Target, an HTH-type transcriptional regulator from Verrucomicrobiota: MPLCPTRLEMVEVTARLCQMLGMPRSAGQIYGLLYLSPHVLGLDEIAESLGISKASASTGTRQLLAWHAVRQVWKQGDRKDYFEAQTDLAEVLRSNYAGFFRPKLENSQRRVGSLLASLESDRKSGAVEREEYQLCKERLESLARLQNRVQKLLPLAENLL

Starting design, an 84-residue helical minibinder: SPEEEKKLKKELTGLILLVFVAAQVAIEDFYLENPDLELQKEAEDKLDDFIDAVKSGDDLKTKVKKAGEKAQAFISFVEDLINQ

Computed backbone of the complex, before any changes:
Amino acid sequence: MPLCPTRLEMVEVTARLCQMLGMPRSAGQIYGLLYLSPHVLGLDEIAESLGISKASASTGTRQLLAWHAVRQVWKQGDRKDYFEAQTDLAEVLRSNYAGFFRPKLENSQRRVGSLLASLESDRKSGAVEREEYQLCKERLESLARLQNRVQKLLPLAENLL
Amino acid sequence: SPEEEKKLKKELTGLILLVFVAAQVAIEDFYLENPDLELQKEAEDKLDDFIDAVKSGDDLKTKVKKAGEKAQAFISFVEDLINQ
Repeated sequence: MPLCPTRLEMVEVTARLCQMLGMPRSAGQIYGLLYLSPHVLGLDEIAESLGISKASASTGTRQLLAWHAVRQVWKQGDRKDYFEAQTDLAEVLRSNYAGFFRPKLENSQRRVGSLLASLESDRKSGAVEREEYQLCKERLESLARLQNRVQKLLPLAENLL
Repeated sequence: SPEEEKKLKKELTGLILLVFVAAQVAIEDFYLENPDLELQKEAEDKLDDFIDAVKSGDDLKTKVKKAGEKAQAFISFVEDLINQ
């Protein structure tokens, strides 16, 4: 079943977002499909609409259920599982903040810290020239400042809650 | 009204978290692999614009509008950056 251009673009946008977050691309495709769907969809319909395997549709749907990004919907007299998207994106993000997004930032900060420590070791051992050391240090410190800016967003959101 | 205020606060919270996610994606997927001081400085400036809108003395409705515009600018920047 061909999707209209707008729905196809949504599917690709959400697929890319999930992929960047370390989730399967198929989970993002399913979310985007359901987000603009006028009707609840079963696994067969999801797989057909996206051109993905039923296994990928099942796996992606389970992941989205765990994230509270998708809800299971029961239809009376029908044994199939149907799904719809949670369309309030702020709620999806809020629900997963402590379990996913905060640890991801903390892990990123540890990685930059490790790179800075490694650069200092390289300087002391003579493995890096002075000009290269200065460039690398400036770049890593700039990245750390960006991470600090991102971390400052957390109190703003908490104060609104 | 209390209901409108609660809705606007939810919208503003959503914008903050969306910008947080976009910034974290940019850090993890682009900047750690492709350090660029000029692009990093541009990201900082756009984040500052967003933070300033959220922290402004404006009424809540105006804050949400301005913060939404700054969030859009930042997210578009991140999308462009990652699509290179």

The site is a largely helical surface with a hydrophobic stretch that includes target L93, F101, L105, L146, V150, L153 and L160. Polar and charged target residues, among them S108, R111, S142 and R149, also take part. The starting design engages this surface mainly through helices 1 and 2.

All structures and binding effects described here are computed predictions, and none has been measured. Each mutant is compared with the parent sequence, meaning the best design up to that point.

## K10Y+T13M+I16Y

In helix 1, binder K10 grazes target A90, T13 contacts target L161, and I16 rests against target L153, L156 and A157. Replacing all three is predicted to be severely damaging. The mutant cannot be placed reliably on the target, so its contacts are unknown. Tyrosine may be too bulky for position 16, but the effect cannot be assigned to one substitution. None is kept.

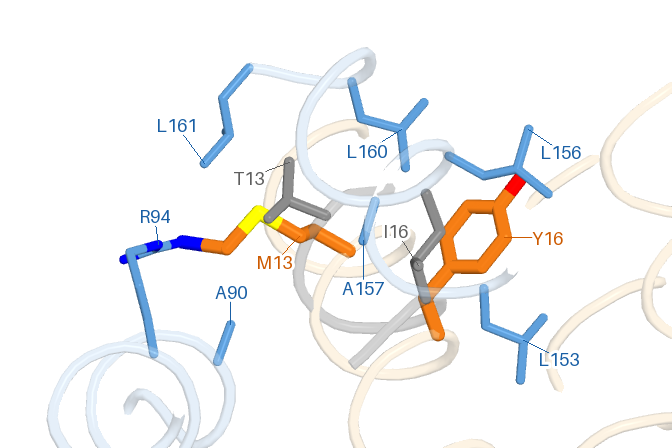
I16Y and T13M with target A90, R94, L153, L156, A157, L160 and L161, showing old side chains in gray, new ones in orange and target residues in blue. Only one of the repeated predictions is pictured each time, with dashes for its possible hydrogen bonds; a bond that most other predictions lack is treated as absent in the text.

## L18W

Binder L18, in helix 1, lies against target L93. Tryptophan is predicted to be tolerated, with no gain, and the parent sequence stands. The new ring only brushes target L17, while binder L17 loses contact with target A157. The leucine contact at position 18 therefore seems dispensable.

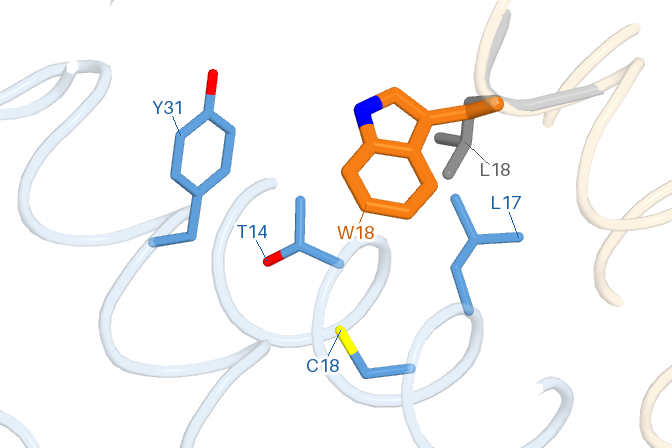
L18W with target T14, L17, C18 and Y31, the old binder overlaid on the new pose.

## V54N

In helix 2, binder V54 touches target L156. Asparagine is expected to leave binding about the same and is not adopted. It still reaches L156, although binder Q40 loses a hydrogen bond to the backbone of target L143. Position 54 may be exposed enough to accommodate a small polar group.

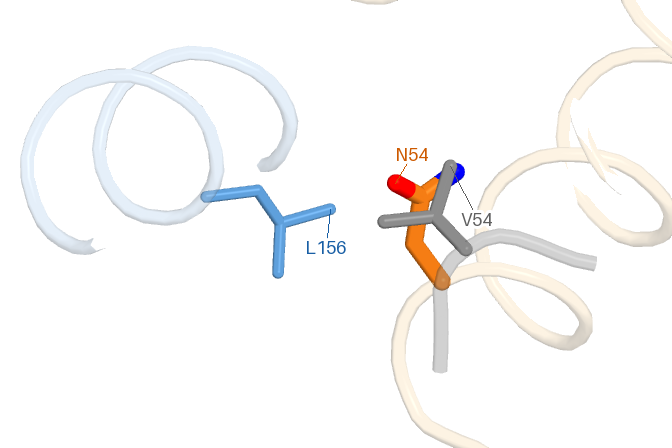
V54N beside target L156.

## A43F

The methyl group of binder A43, in helix 2, meets target L146. The phenylalanine mutant is expected to be neither a stronger nor a weaker binder, so alanine stays. The ring contacts target L146 and V150, and binder L47 gains target R149 and L153. Losses elsewhere, including the contact between binder L37 and target R139, may offset the added packing.

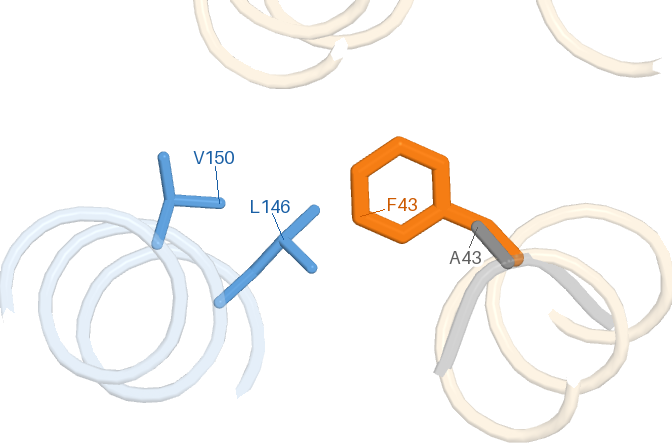
A43F with target L146 and V150, the old binder superimposed on the new pose.

## F20I

Binder F20 projects from helix 1 among target Y97, F101, L105, V150 and L154. Isoleucine is predicted to strengthen binding greatly, and this mutant becomes the parent sequence.

I20 retains target L105 and L154, adds L153, and gives up V150 and both aromatic partners. Binder Q24 replaces E28 as the hydrogen-bond partner of target S108, while binder F30 and Y31 gain target L146 and L115, respectively. A smaller aliphatic side chain probably fits better among these leucines and lets the helix settle along its length.

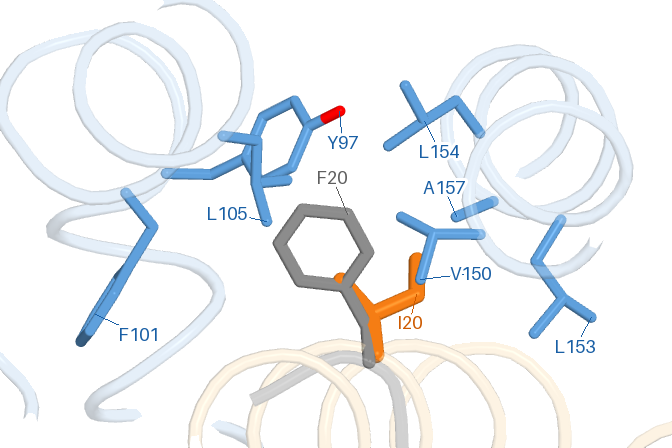
F20I among target Y97, F101, L105, V150, L153, L154 and A157.

## Q40S+L47D+I82Y

In helix 2, binder Q40 hydrogen-bonds to target S142 and L47 leans on target R149. In helix 3, binder I82 contacts target M20. The triple mutant is expected to be a much weaker binder and is discarded. No dependable model of its complex emerges. A shortened hydrogen-bonding side chain, a carboxylate near hydrophobic surface and a bulky ring could each contribute.

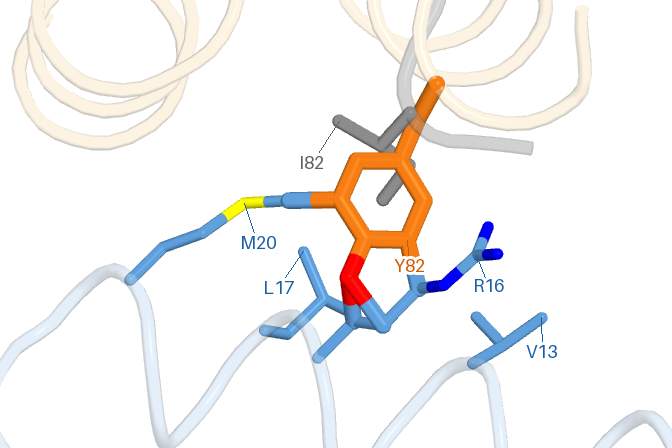
I82Y with target V13, R16, L17 and M20.

## D48Y

Binder D48, in helix 2, forms a salt bridge with target R149. Tyrosine is predicted to be tolerated, leaving the parent sequence unchanged. The ring lies against R149, which also gains a backbone hydrogen bond with binder E44, while binder I51 loses target K152. The new interactions may compensate for the salt bridge, or the ion pair may contribute little.

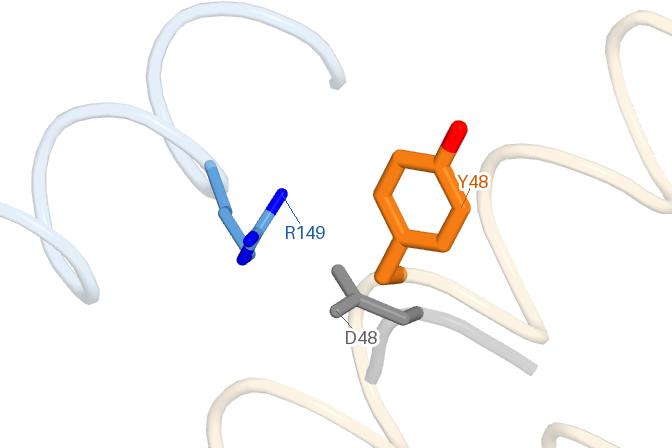
D48Y beside target R149.

## I51E

Binder I51, in helix 2, contacts target R149, K152 and L153. Glutamate is predicted to weaken binding and is rejected. E51 forms a salt bridge with R149 and still touches L153, but binder F30 and Y31 lose their respective contacts with target L146 and L115. The new ion pair probably does not repay the cost of placing a charge against leucine.

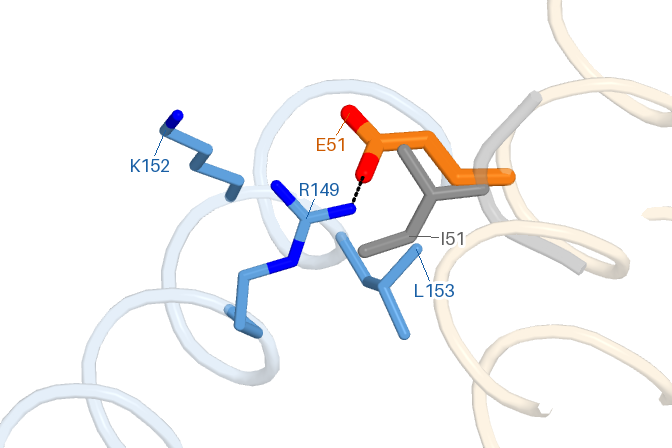
I51E with target R149, K152 and L153.

## E79I

Binder E79, in helix 3, has no consistent contact with the target. Isoleucine here is predicted to be highly advantageous and joins F20I in the parent sequence. I79 makes only light contact with target V13 and L17, too little to explain the size of the effect. Removing a charge near this nonpolar patch, or stabilizing the binder itself, may contribute.

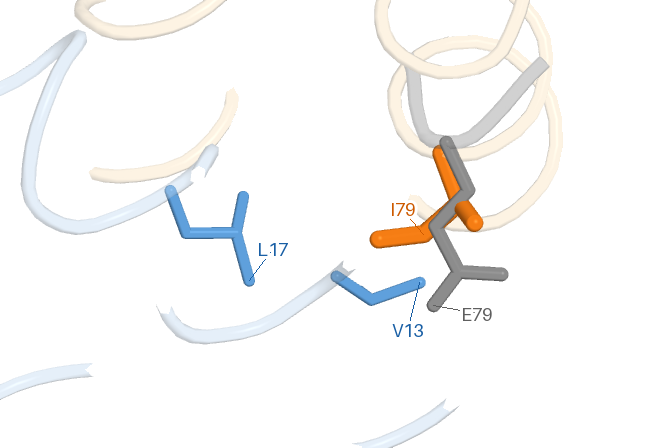
E79I with target V13 and L17.

## F30E

Late in helix 1, binder F30 rests on target L146. The glutamate mutant is expected to be a weaker binder, so phenylalanine is retained. E30 touches target L143 instead, and binder Q40 and I82 gain contacts with target S142 and M20, respectively. A carboxylate is presumably a poorer partner than an aromatic ring for these target leucines.

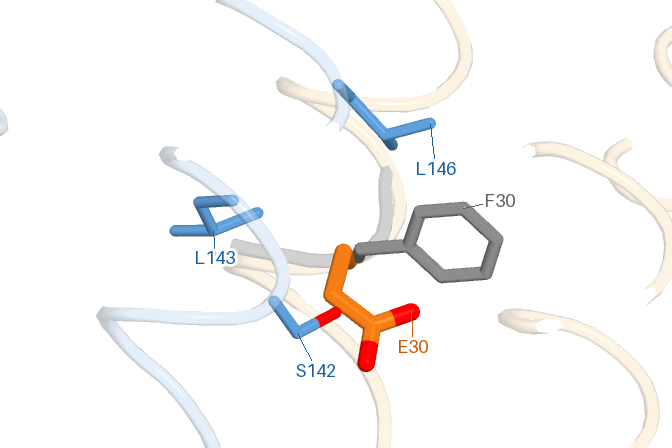
F30E with target S142, L143 and L146.

## L47E

Binder L47 lies alongside target R149 in the helix 2 interface. Glutamate is predicted to weaken binding sharply and is not kept. E47 sits against target L146 and V150 without forming a salt bridge to the arginine. Helix 1 contacts also change, with binder I20 losing target L153 and binder V21 losing target L21.

Burial of an unpaired charge is the likely cause. It may also apply to L47D in the earlier triple mutant.

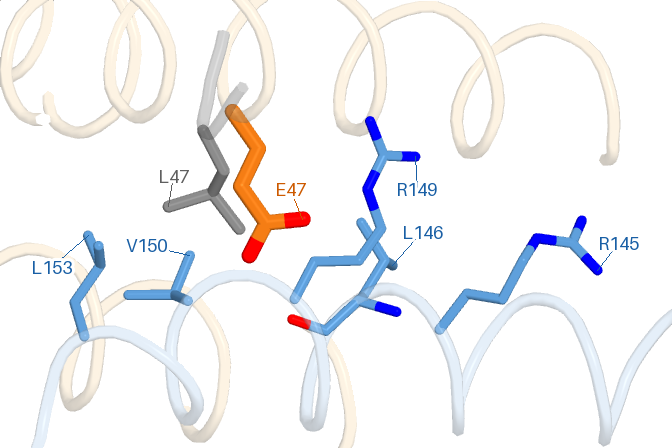
L47E with target R145, L146, R149, V150 and L153.

## Y31S

Binder Y31, in helix 1, spans target R111, L115 and L143. Serine is predicted to be tolerated but offers no advantage, so tyrosine remains. S31 keeps only L143, and binder E28 loses contact with target M20. Despite its reach, the ring appears to add little net benefit.

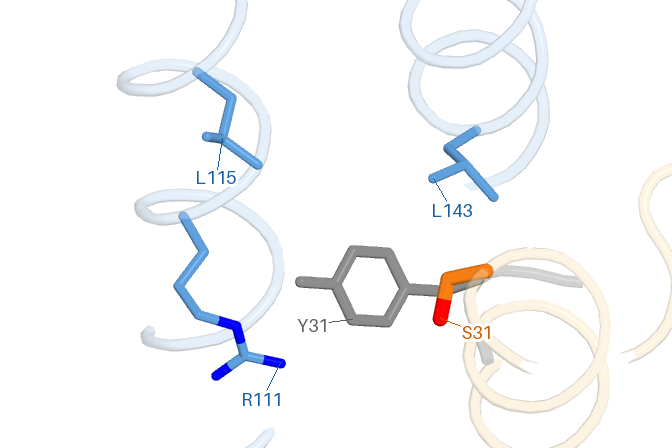
Y31S with target R111, L115 and L143.

## T13L+L18G+N83S

In helix 1, binder T13 contacts target L160 and L161, and binder L18 contacts target L89 and L93. Binder N83, in helix 3, skims target V13. Together the substitutions are predicted to strengthen binding, and all three enter the parent sequence.

L13 keeps both threonine partners and adds target R94 and A157. G18 has only marginal contact with target L93, as does S83 with target V13. Binder K9 gains target L160, while binder K10 leaves target R94, giving up a backbone hydrogen bond but separating two positive charges. Broader packing at position 13 and reduced repulsion are plausible reasons, although no substitution is tested alone.

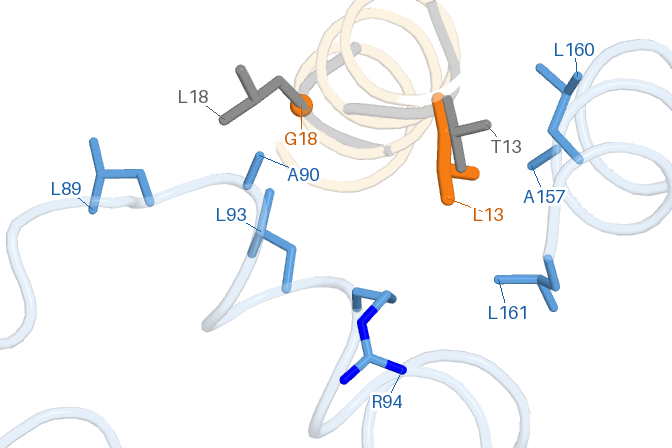
T13L and L18G with target L89, A90, L93, R94, A157, L160 and L161.

## I51L

Binder I51 still sits against target R149, K152 and L153. Its isomer leucine is predicted to be tolerated and is not carried forward. L51 keeps the same partners. Together with I51E, this suggests that hydrophobic character matters more here than the branching of the side chain.

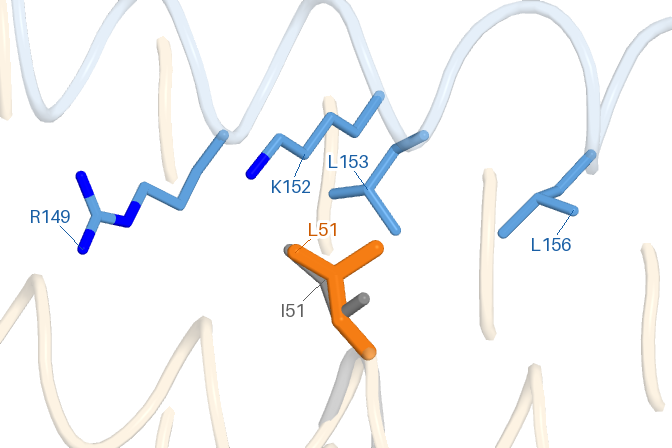
I51L with target R149, K152, L153 and L156.

## L37N

Early in helix 2, binder L37 contacts target E138 and R139. With asparagine, predicted binding is essentially unchanged, and leucine stays. N37 lightly touches target E138 and S142, and binder E44 gains target R149. This charged part of the site probably has little need for a hydrophobic partner.

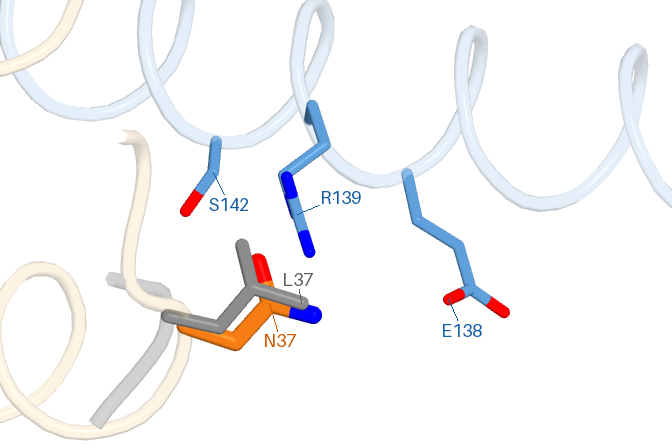
L37N with target E138, R139 and S142.

## L13H+Q24N+L37Y

Binder L13 contacts target R94, A157, L160 and L161. Binder Q24 touches target L105 and hydrogen-bonds to S108, while binder L37 meets target E138 and R139. The combination is predicted to be damaging and is dropped.

H13 retains the leucine's partners and hydrogen-bonds to target R94. Y37 adds target L135 and hydrogen bonds to R139. However, the shorter N24 loses the bond to target S108, binder I20 loses target L154, and binder K10 returns close to target R94. These changes, or a polar histidine among leucines, may outweigh the added bonds, but their effects cannot be separated.

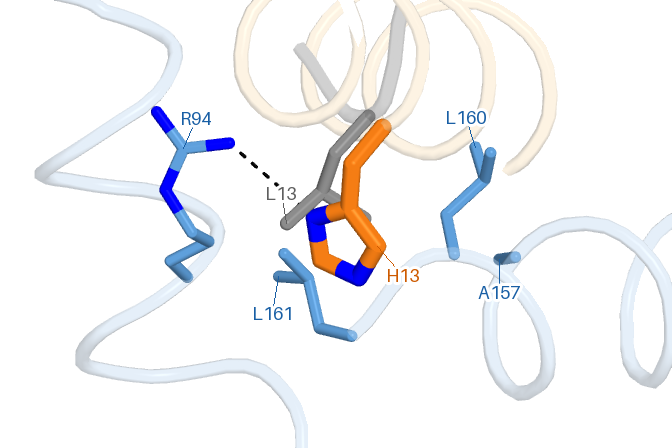
L13H with target R94, A157, L160 and L161.

## Final design and target preferences

The best design carries T13L+L18G+F20I+E79I+N83S and is expected to be a much stronger binder than the starting design.

Final sequence: SPEEEKKLKKELLGLILGVIVAAQVAIEDFYLENPDLELQKEAEDKLDDFIDAVKSGDDLKTKVKKAGEKAQAFISFVIDLISQ

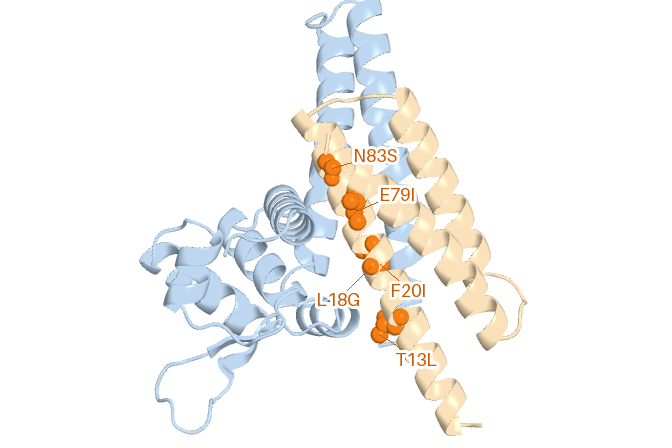
The final complex, with the target in pale blue, the binder in pale orange and side chains that differ from the start as orange spheres.

The predictions favor a hydrophobic face on helix 1. Binder L13, I16, L17, I20 and V21 cover the surface around target L93, L105 and L153 to L161, and binder F30 covers target L146. Isoleucine is strongly preferred to phenylalanine at binder position 20, and to glutamate at position 79 in helix 3. In helix 2, the favored residues are leucine at 47 and either isoleucine or leucine at 51.

Polar contacts accompany this core in the model. Binder Q24 and Q40 hydrogen-bond to target S108 and S142, and binder E28, D29, E44 and D48 pair with target R111, R16, R145 and R149, respectively. Their individual value is mostly untested, and the D48 salt bridge appears replaceable. Binder positions 18, 31, 37, 43 and 54 also each accept a quite different side chain with little predicted effect.

The predictions argue most clearly against acidic residues at binder positions 30, 47 and 51, even where a target arginine is close. Tyrosine at 16 or 82 and shorter side chains at 24 or 40 warrant caution, although that evidence comes only from combined substitutions. Overall, the predictions favor well-fitted nonpolar side chains against the target's leucines over added bulk or charge.